The target was a flavin reductase family protein from Thermomonosporaceae.

Target sequence: MRPGPPVVDAELLRQVAGRFATGVTVVTTVAGGADHALTVTAFTSVSLDPPLVMVSVAKAAPFHGAVLRGGRWAVSVLSEDMRAIAERFAAPDTAAPDTAAPDTAAPDASAPEVGRPEVDGPGQGRGAVTGAVIFTGGVAALECRTHAVHDCGDHSLVVGEVLALDAPDVQGGPLIVYRDGYRTFG

Starting minibinder sequence: MKGKWKLIEDIEDSKGNRYWMFQNVEDPDGDDRIVEYQEGGKYYSDYNDNPVEITKEEFEEKIKELLQ

Folding the sequences together gives this model.
């Protein structure tokens, strides 16, 4: 056992954290009348009473300012056939290394608001409470208002009070991320 | 904007943009909110997703007002 403090390499931390398999979400908000979206795997239930969830949002992502300004947001929990949507809105810190294309060309710092949802993609609608885009055909959706925000290094933890839920009776399983690769339940 | 405002949090992003987020603690529905923010060298006051560009002086005065 080593007595001194370990040196934590950020890339090794990412690799180790990726061994905790997760579902995949797209978080959406409306800010300044524009739609914003980000693929997020750092989503979890926090409390049942009051009903709270949270997402971890990189401060470097344009979505970070948008969700803070918007204050209301939606979470679409993706199904196994929605990998293209997950890839469309992925940030570098959530992108799988085995995705088809490197993500180095996708972000454009000079671009206007990033993450406007694709209008002609898989089914999407609007949350009745938030007005945020919801990708229909997923395994679940939630609508939230921001309850609290915590400054956590290079991310903010955005805690949402759940205002609406959808748990459709869908066939098929969720989209999964494991070791930075997209998977399905078999 | 009338009411009693509580700071939820103030956050600075990696580009130096800054956001002060306030909740009206007297609103029984919990919907009433203000975000005072600075982005791209400009200053904004946003009441319930209705942003208005303001001067730096107005921004500083508004935050002082909201903090009591």
């Amino acid at each position: 056992m080593r007595p001194g403090p370990p040196v934590v390499d950020a890339e090794l931390l990412r690799q180790v954290a990726g061994r905790f398999a997760t579902g995949v979400t797209v978080v959406t908000t409306v800010a300044g009348g524009a739609d914003h979206a980000l693929t997020v795997t750092a989503f979890t239930s926090v409390s049942l009473d009051p009903p709270l969830v949270m997402v971890s949002v990189a401060k470097a992502a344009p979505f970070h300012g948008a969700v803070l300004r918007g204050g209301r947001w939606a979470v679409s929990v993706l199904s196994e056939d929605m990998r293209a949507i997950a890839e469309r809105f992925a940030a570098p810190d959530t992108a799988a290394p085995d995705t088809a294309a490197p993500d180095t060309a996708a972000p454009d710092a000079s671009a206007p608001e990033v993450g406007r949802p694709e209008v002609d993609g898989p089914g999407q609608g609007r949350g009745a409470v938030t007005g945020a885009v919801i990708f229909t055909g997923g395994v679940a959706a939630l609508e939230c208002r921001t309850h609290a925000v915590h400054d956590c290094g290079d991310h903010s933890l955005v805690v949402g009070e759940v205002l609406a839920l959808d748990a459709p009776d869908v066939q098929g399983g969720p989209l999964i991320v494991y070791r930075d690769g997209y998977r399905t339940f078999g | 904007m009338k009411g009693k405002w509580k700071l939820i949090e103030d956050i600075e992003d990696s580009k130096g943009n800054r956001y002060w987020m306030f909740q009206n603690v007297e609103d029984p529905d919990g919907d009433d909110r203000i975000v005072e923010y600075q982005e791209g060298g400009k200053y904004y006051s946003d009441y319930n997703d209705n942003p208005v560009e303001i001067t730096k002086e107005e921004f500083e005065e508004k935050i002082k007002e909201l903090l009591q």

All structures and binding changes were computed rather than measured, with each outcome reflecting how a structure prediction model rated the variant's interface.

## Variant 1

For the Y37→F, S45→A variant, expected binding was on par with that of the starting design, which remained the template. Binder F37 lay against target R69 just as Y37 had, suggesting that the hydroxyl was dispensable. Position 45 made no lasting target contact in either form.

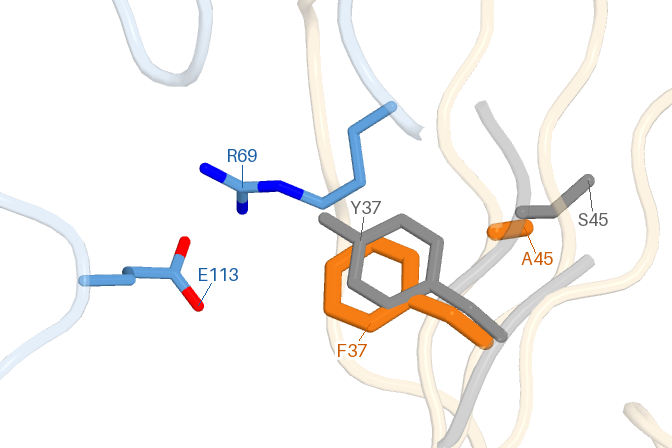
Y37→F and S45→A with target R69 and E113, showing old side chains in gray, new ones in orange and target residues in blue. Only one of the repeated predictions is pictured each time, with dashes for its possible hydrogen bonds; some don't hold up in repeat predictions, and the text doesn't count them.

## Variant 2

Per the model, I11→S, D13→K, D31→E and E39→R together probably lowered affinity sharply, and the binder could not be placed reliably. In the template, I11 rested on target L68, V149 and D151, D13 met target K59, and D31 and E39 formed salt bridges to target arginines. Lost hydrophobic bulk and new positive charges facing target K59 and R69 were plausible causes.

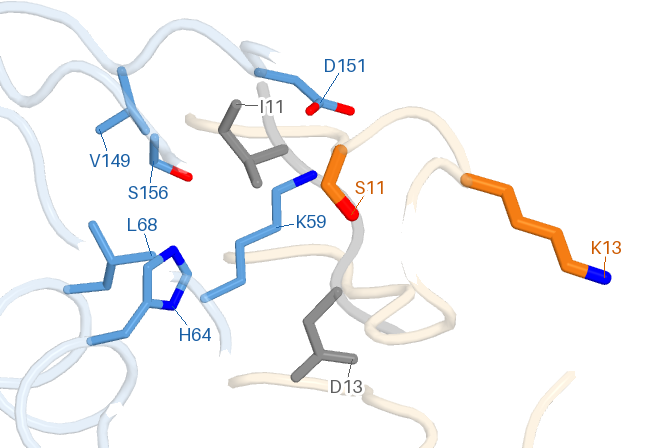
I11→S and D13→K with target K59, H64, L68, V149 and D151.

## Variant 3

Y19→L with D49→Y amounted to a large predicted setback, leaving no dependable binding mode. Binder Y19 had covered G65, L68 and R69 on a target helix, while D49 had hydrogen-bonded to the backbone of target G32. Leucine may have covered less of the helix, or tyrosine may have fitted the loop poorly.

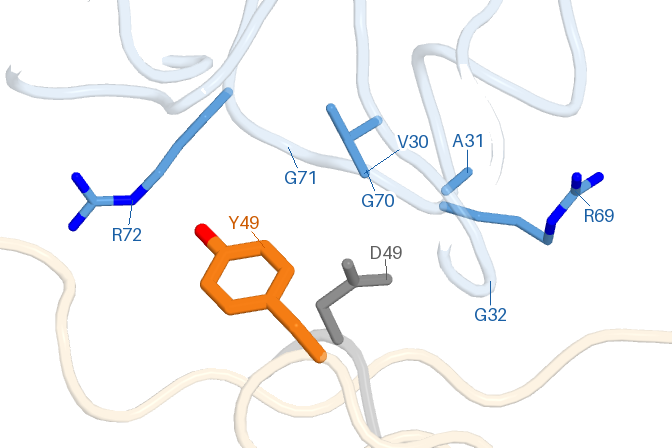
D49→Y, laid onto the template's pose, with target A31, G32 and R72.

## Variant 4

For E9→V with P28→E, the model expected binding to rise greatly, and this became the template. On the binder's first strand, V9 met target V149 as E9 had, and a nonpolar, strand-favoring residue plausibly suited that neighbor better. Loop position 28 stayed off the target, though its contribution could not be separated. Binder R33 moved its backbone hydrogen bond from target G70 to G71 and settled against target R145, while binder M21 left target L68 and V149.

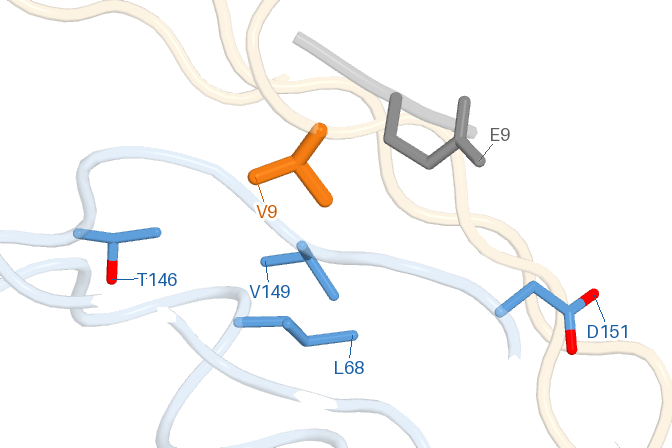
E9→V with target L68, T146, V149 and D151.

## Variant 5

The predicted affinity of the E12→Q, D29→T, V35→M, E39→D variant came out behind the template's. Binder M35 reached target L68 as well as R69, and positions 12 and 29 kept their contacts. However, the shorter D39 lost the salt bridge to target R69, and binder D49 lost its hydrogen bond to target G32. These losses may have outweighed the added packing.

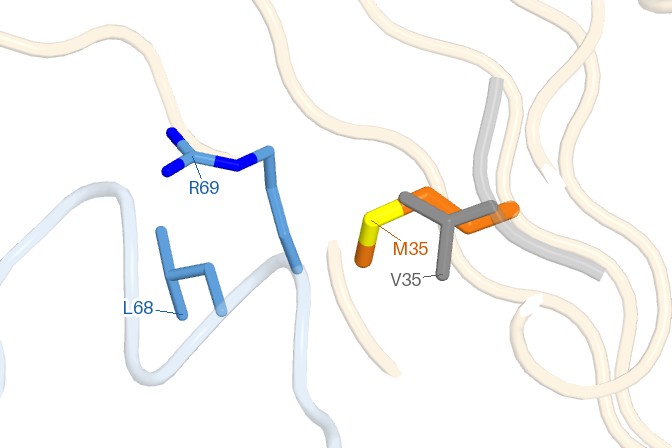
V35→M with target L68 and R69.

## Variant 6

For the S14→E, Y19→F, R33→A, D49→A variant, expected binding was far weaker than the template's, and its placement was uncertain. Binder R33 had hydrogen-bonded to the target backbone at G71 and T146, and binder D49 at G32 and G33. Alanine side chains cannot make such bonds, which offered a likely explanation.

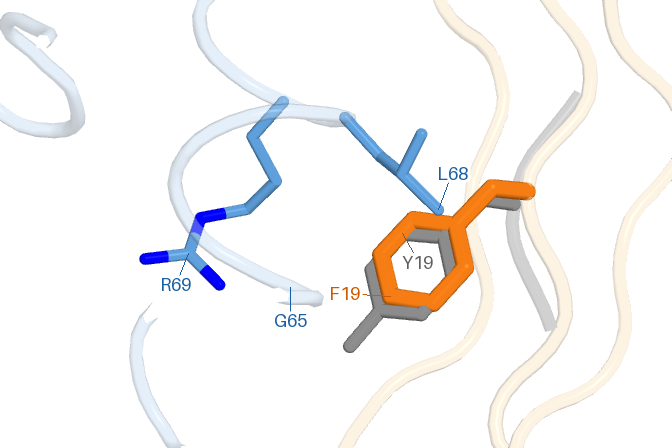
Y19→F with target G65, L68 and R69.

## Variant 7

Per the model, W20→Y, Y43→F and F59→Y together probably boosted affinity, and all were carried forward. None of these binder positions engaged the target consistently before or after, so the contacts did not explain the gain.

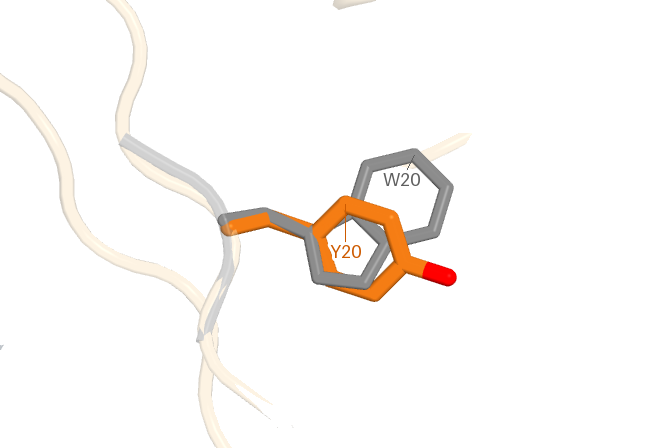
W20→Y, with no target residue close enough to be drawn.

## Variant 8

S14→T, E36→A, Q38→F and K62→L added up to a predicted improvement and joined the template. Binder S14 had grazed target K59 and A60, whereas T14 grazed only K59. The other positions had no persistent target contacts. An effect on the binder's own fold was possible, but the interface offered no clear reason.

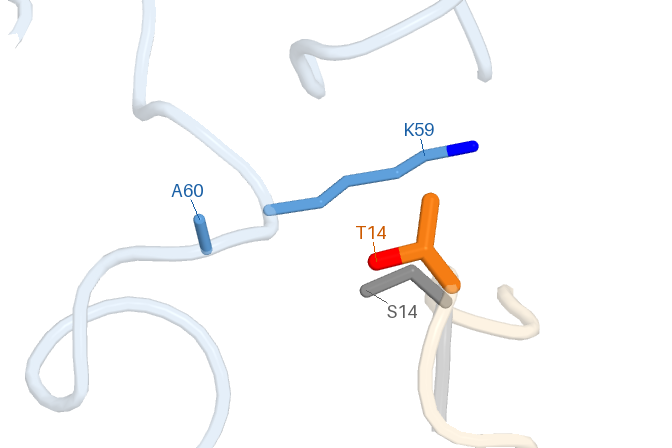
S14→T with target K59 and A60.

## Variant 9

For I11→V, T14→A, Y19→F and R33→W, the model expected binding to fall steeply. Binder F19 kept the helix contacts and A14 sat against target K59 and A60, but the smaller V11 no longer reached target D151. W33 leaned on target R72, giving up arginine's hydrogen bonds to target G71 and T146. The losses at positions 11 and 33 seemed the likeliest causes.

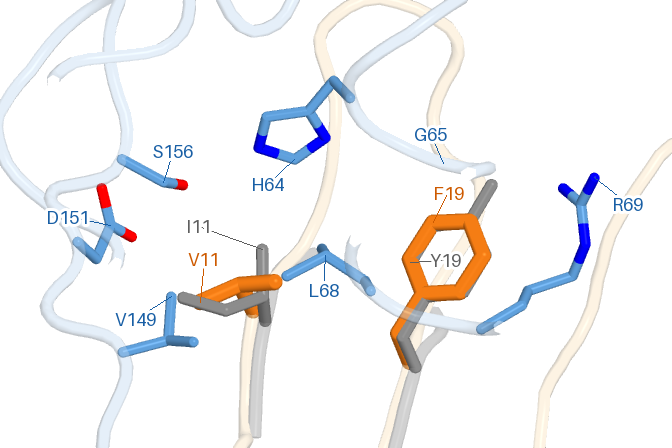
I11→V and Y19→F with target G65, L68, R69, V149 and D151.

## Variant 10

The computed affinity of the I8→M, Y37→D, P51→Q variant came out far behind the template's, with no trustworthy bound structure. Binder I8 had bonded backbone to backbone with target V149, and P51 had only brushed target G32. Since phenylalanine had been tolerated at position 37, removing the ring beside target R69 was a reasonable suspect, though it was not tested alone.

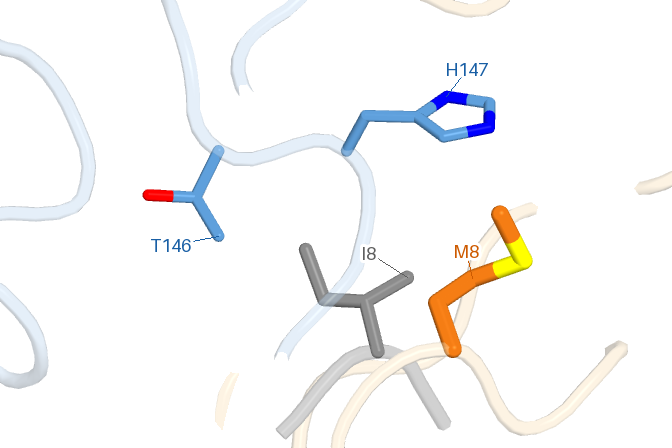
I8→M with target T146 and H147.

## Variant 11

For the E12→Q, D13→W, Y19→M, G30→E variant, expected binding was much weaker than the template's. Binder W13 spread across target K59, H64, G65 and L68, E30 gained a salt bridge to target R145, and Q12 stayed peripheral. Meanwhile, M19 lost target G65, I11 lost target V149, and D29 lost its backbone hydrogen bond to target R145. The new contacts apparently did not compensate for the old ones.

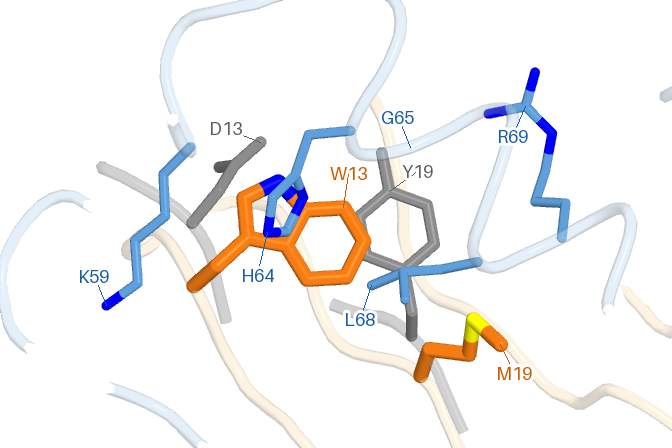
D13→W and Y19→M with target K59, H64, G65, L68 and R69.

## Variant 12

Per the model, V9→S, M21→S and V35→E together probably lowered affinity. Binder S9 still touched target V149, but S21 lost methionine's contact with target G71, and E35 only skimmed target L68 and R69. Binder I8 gained contact with target H147, while R33 came away from target R145. Making these strand positions polar may have left a poorer match for the target's nonpolar patch.

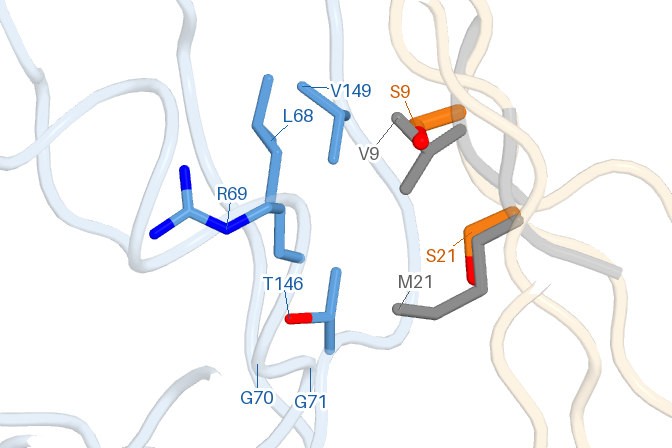
V9→S and M21→S with target L68, G71, T146 and V149.

## Variant 13

I11→L, R33→E and E39→K amounted to a major predicted setback, and the model found no convincing docking arrangement. Leucine kept position 11 hydrophobic, so the charge reversals seemed more suspect. Binder E33 could not donate arginine's hydrogen bonds to the target backbone, and K39 could not form a salt bridge with target R69.

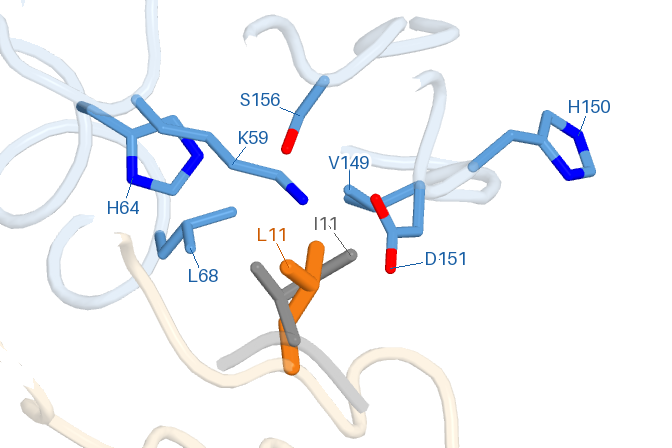
I11→L with target H64, L68, V149 and D151.

## Variant 14

For D13→Q, D29→E, Y44→V and D49→S, the model expected binding to fall. Binder Q13 gained a hydrogen bond to target H64, E29 kept the backbone bond to target R145, and position 44 stayed out of the interface. S49 lost aspartate's hold on target A31, G32 and G33, the most visible candidate for the decline.

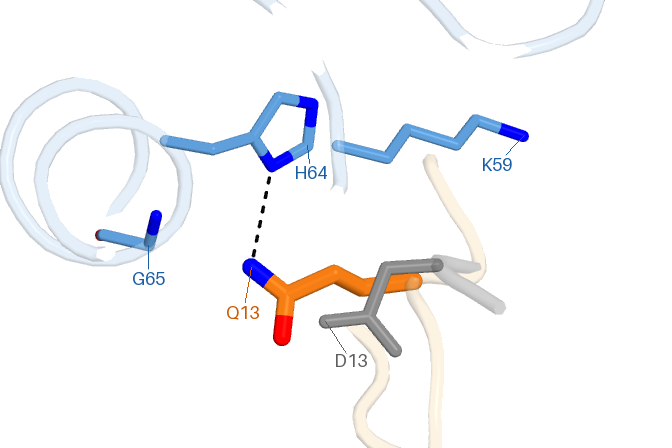
D13→Q with target K59, H64 and G65.

## Variant 15

The modelled affinity of the R33→W, E39→W variant came out far behind the template's, and its position on the target was unresolved. The substitutions removed both the arginine that bonded to target G71 and T146 and the glutamate that paired with target R69. Bulky rings were apparently no replacement for those polar interactions.

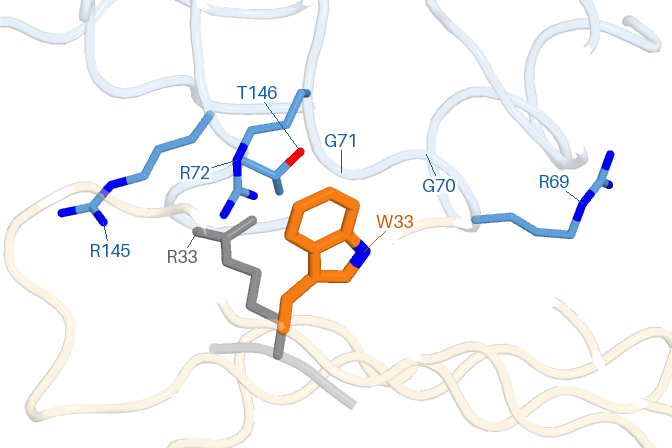
R33→W with target G71, R72, R145 and T146.

## Final design

Variant 8 was the best overall, with predicted binding far stronger than the starting design's. It carried E9→V, S14→T, W20→Y, P28→E, E36→A, Q38→F, Y43→F, F59→Y and K62→L.

Final sequence: MKGKWKLIVDIEDTKGNRYYMFQNVEDEDGDDRIVAYFEGGKFYSDYNDNPVEITKEEYEELIKELLQ

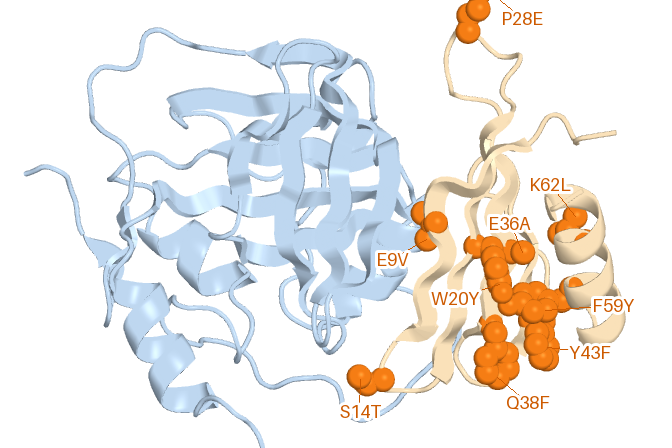
The final complex, with the target in pale blue, the binder in pale orange and side chains that differ from the start as orange spheres.

## What the target wants

The predictions favored a binder strand joined to target V149 through the backbone of I8, with nonpolar V9 beside it and I11 spanning target L68, V149 and D151. Against the target helix, they favored aromatic rings at binder positions 19 and 37, plus a glutamate at 39 long enough to pair with target R69. The preferred polar anchors were binder R33 and D49, both hydrogen-bonding to the target backbone, supported by D31's salt bridge to target R72 and D29's backbone bond to target R145.

The predictions disfavored variants that replaced binder R33, E39 or D49, shrank I11, removed the rings at 19 or 37, or made V9 and M21 polar, although all of these changes came in combinations. The predicted gains left the anchors intact and came from sets of substitutions lying mostly outside the interface.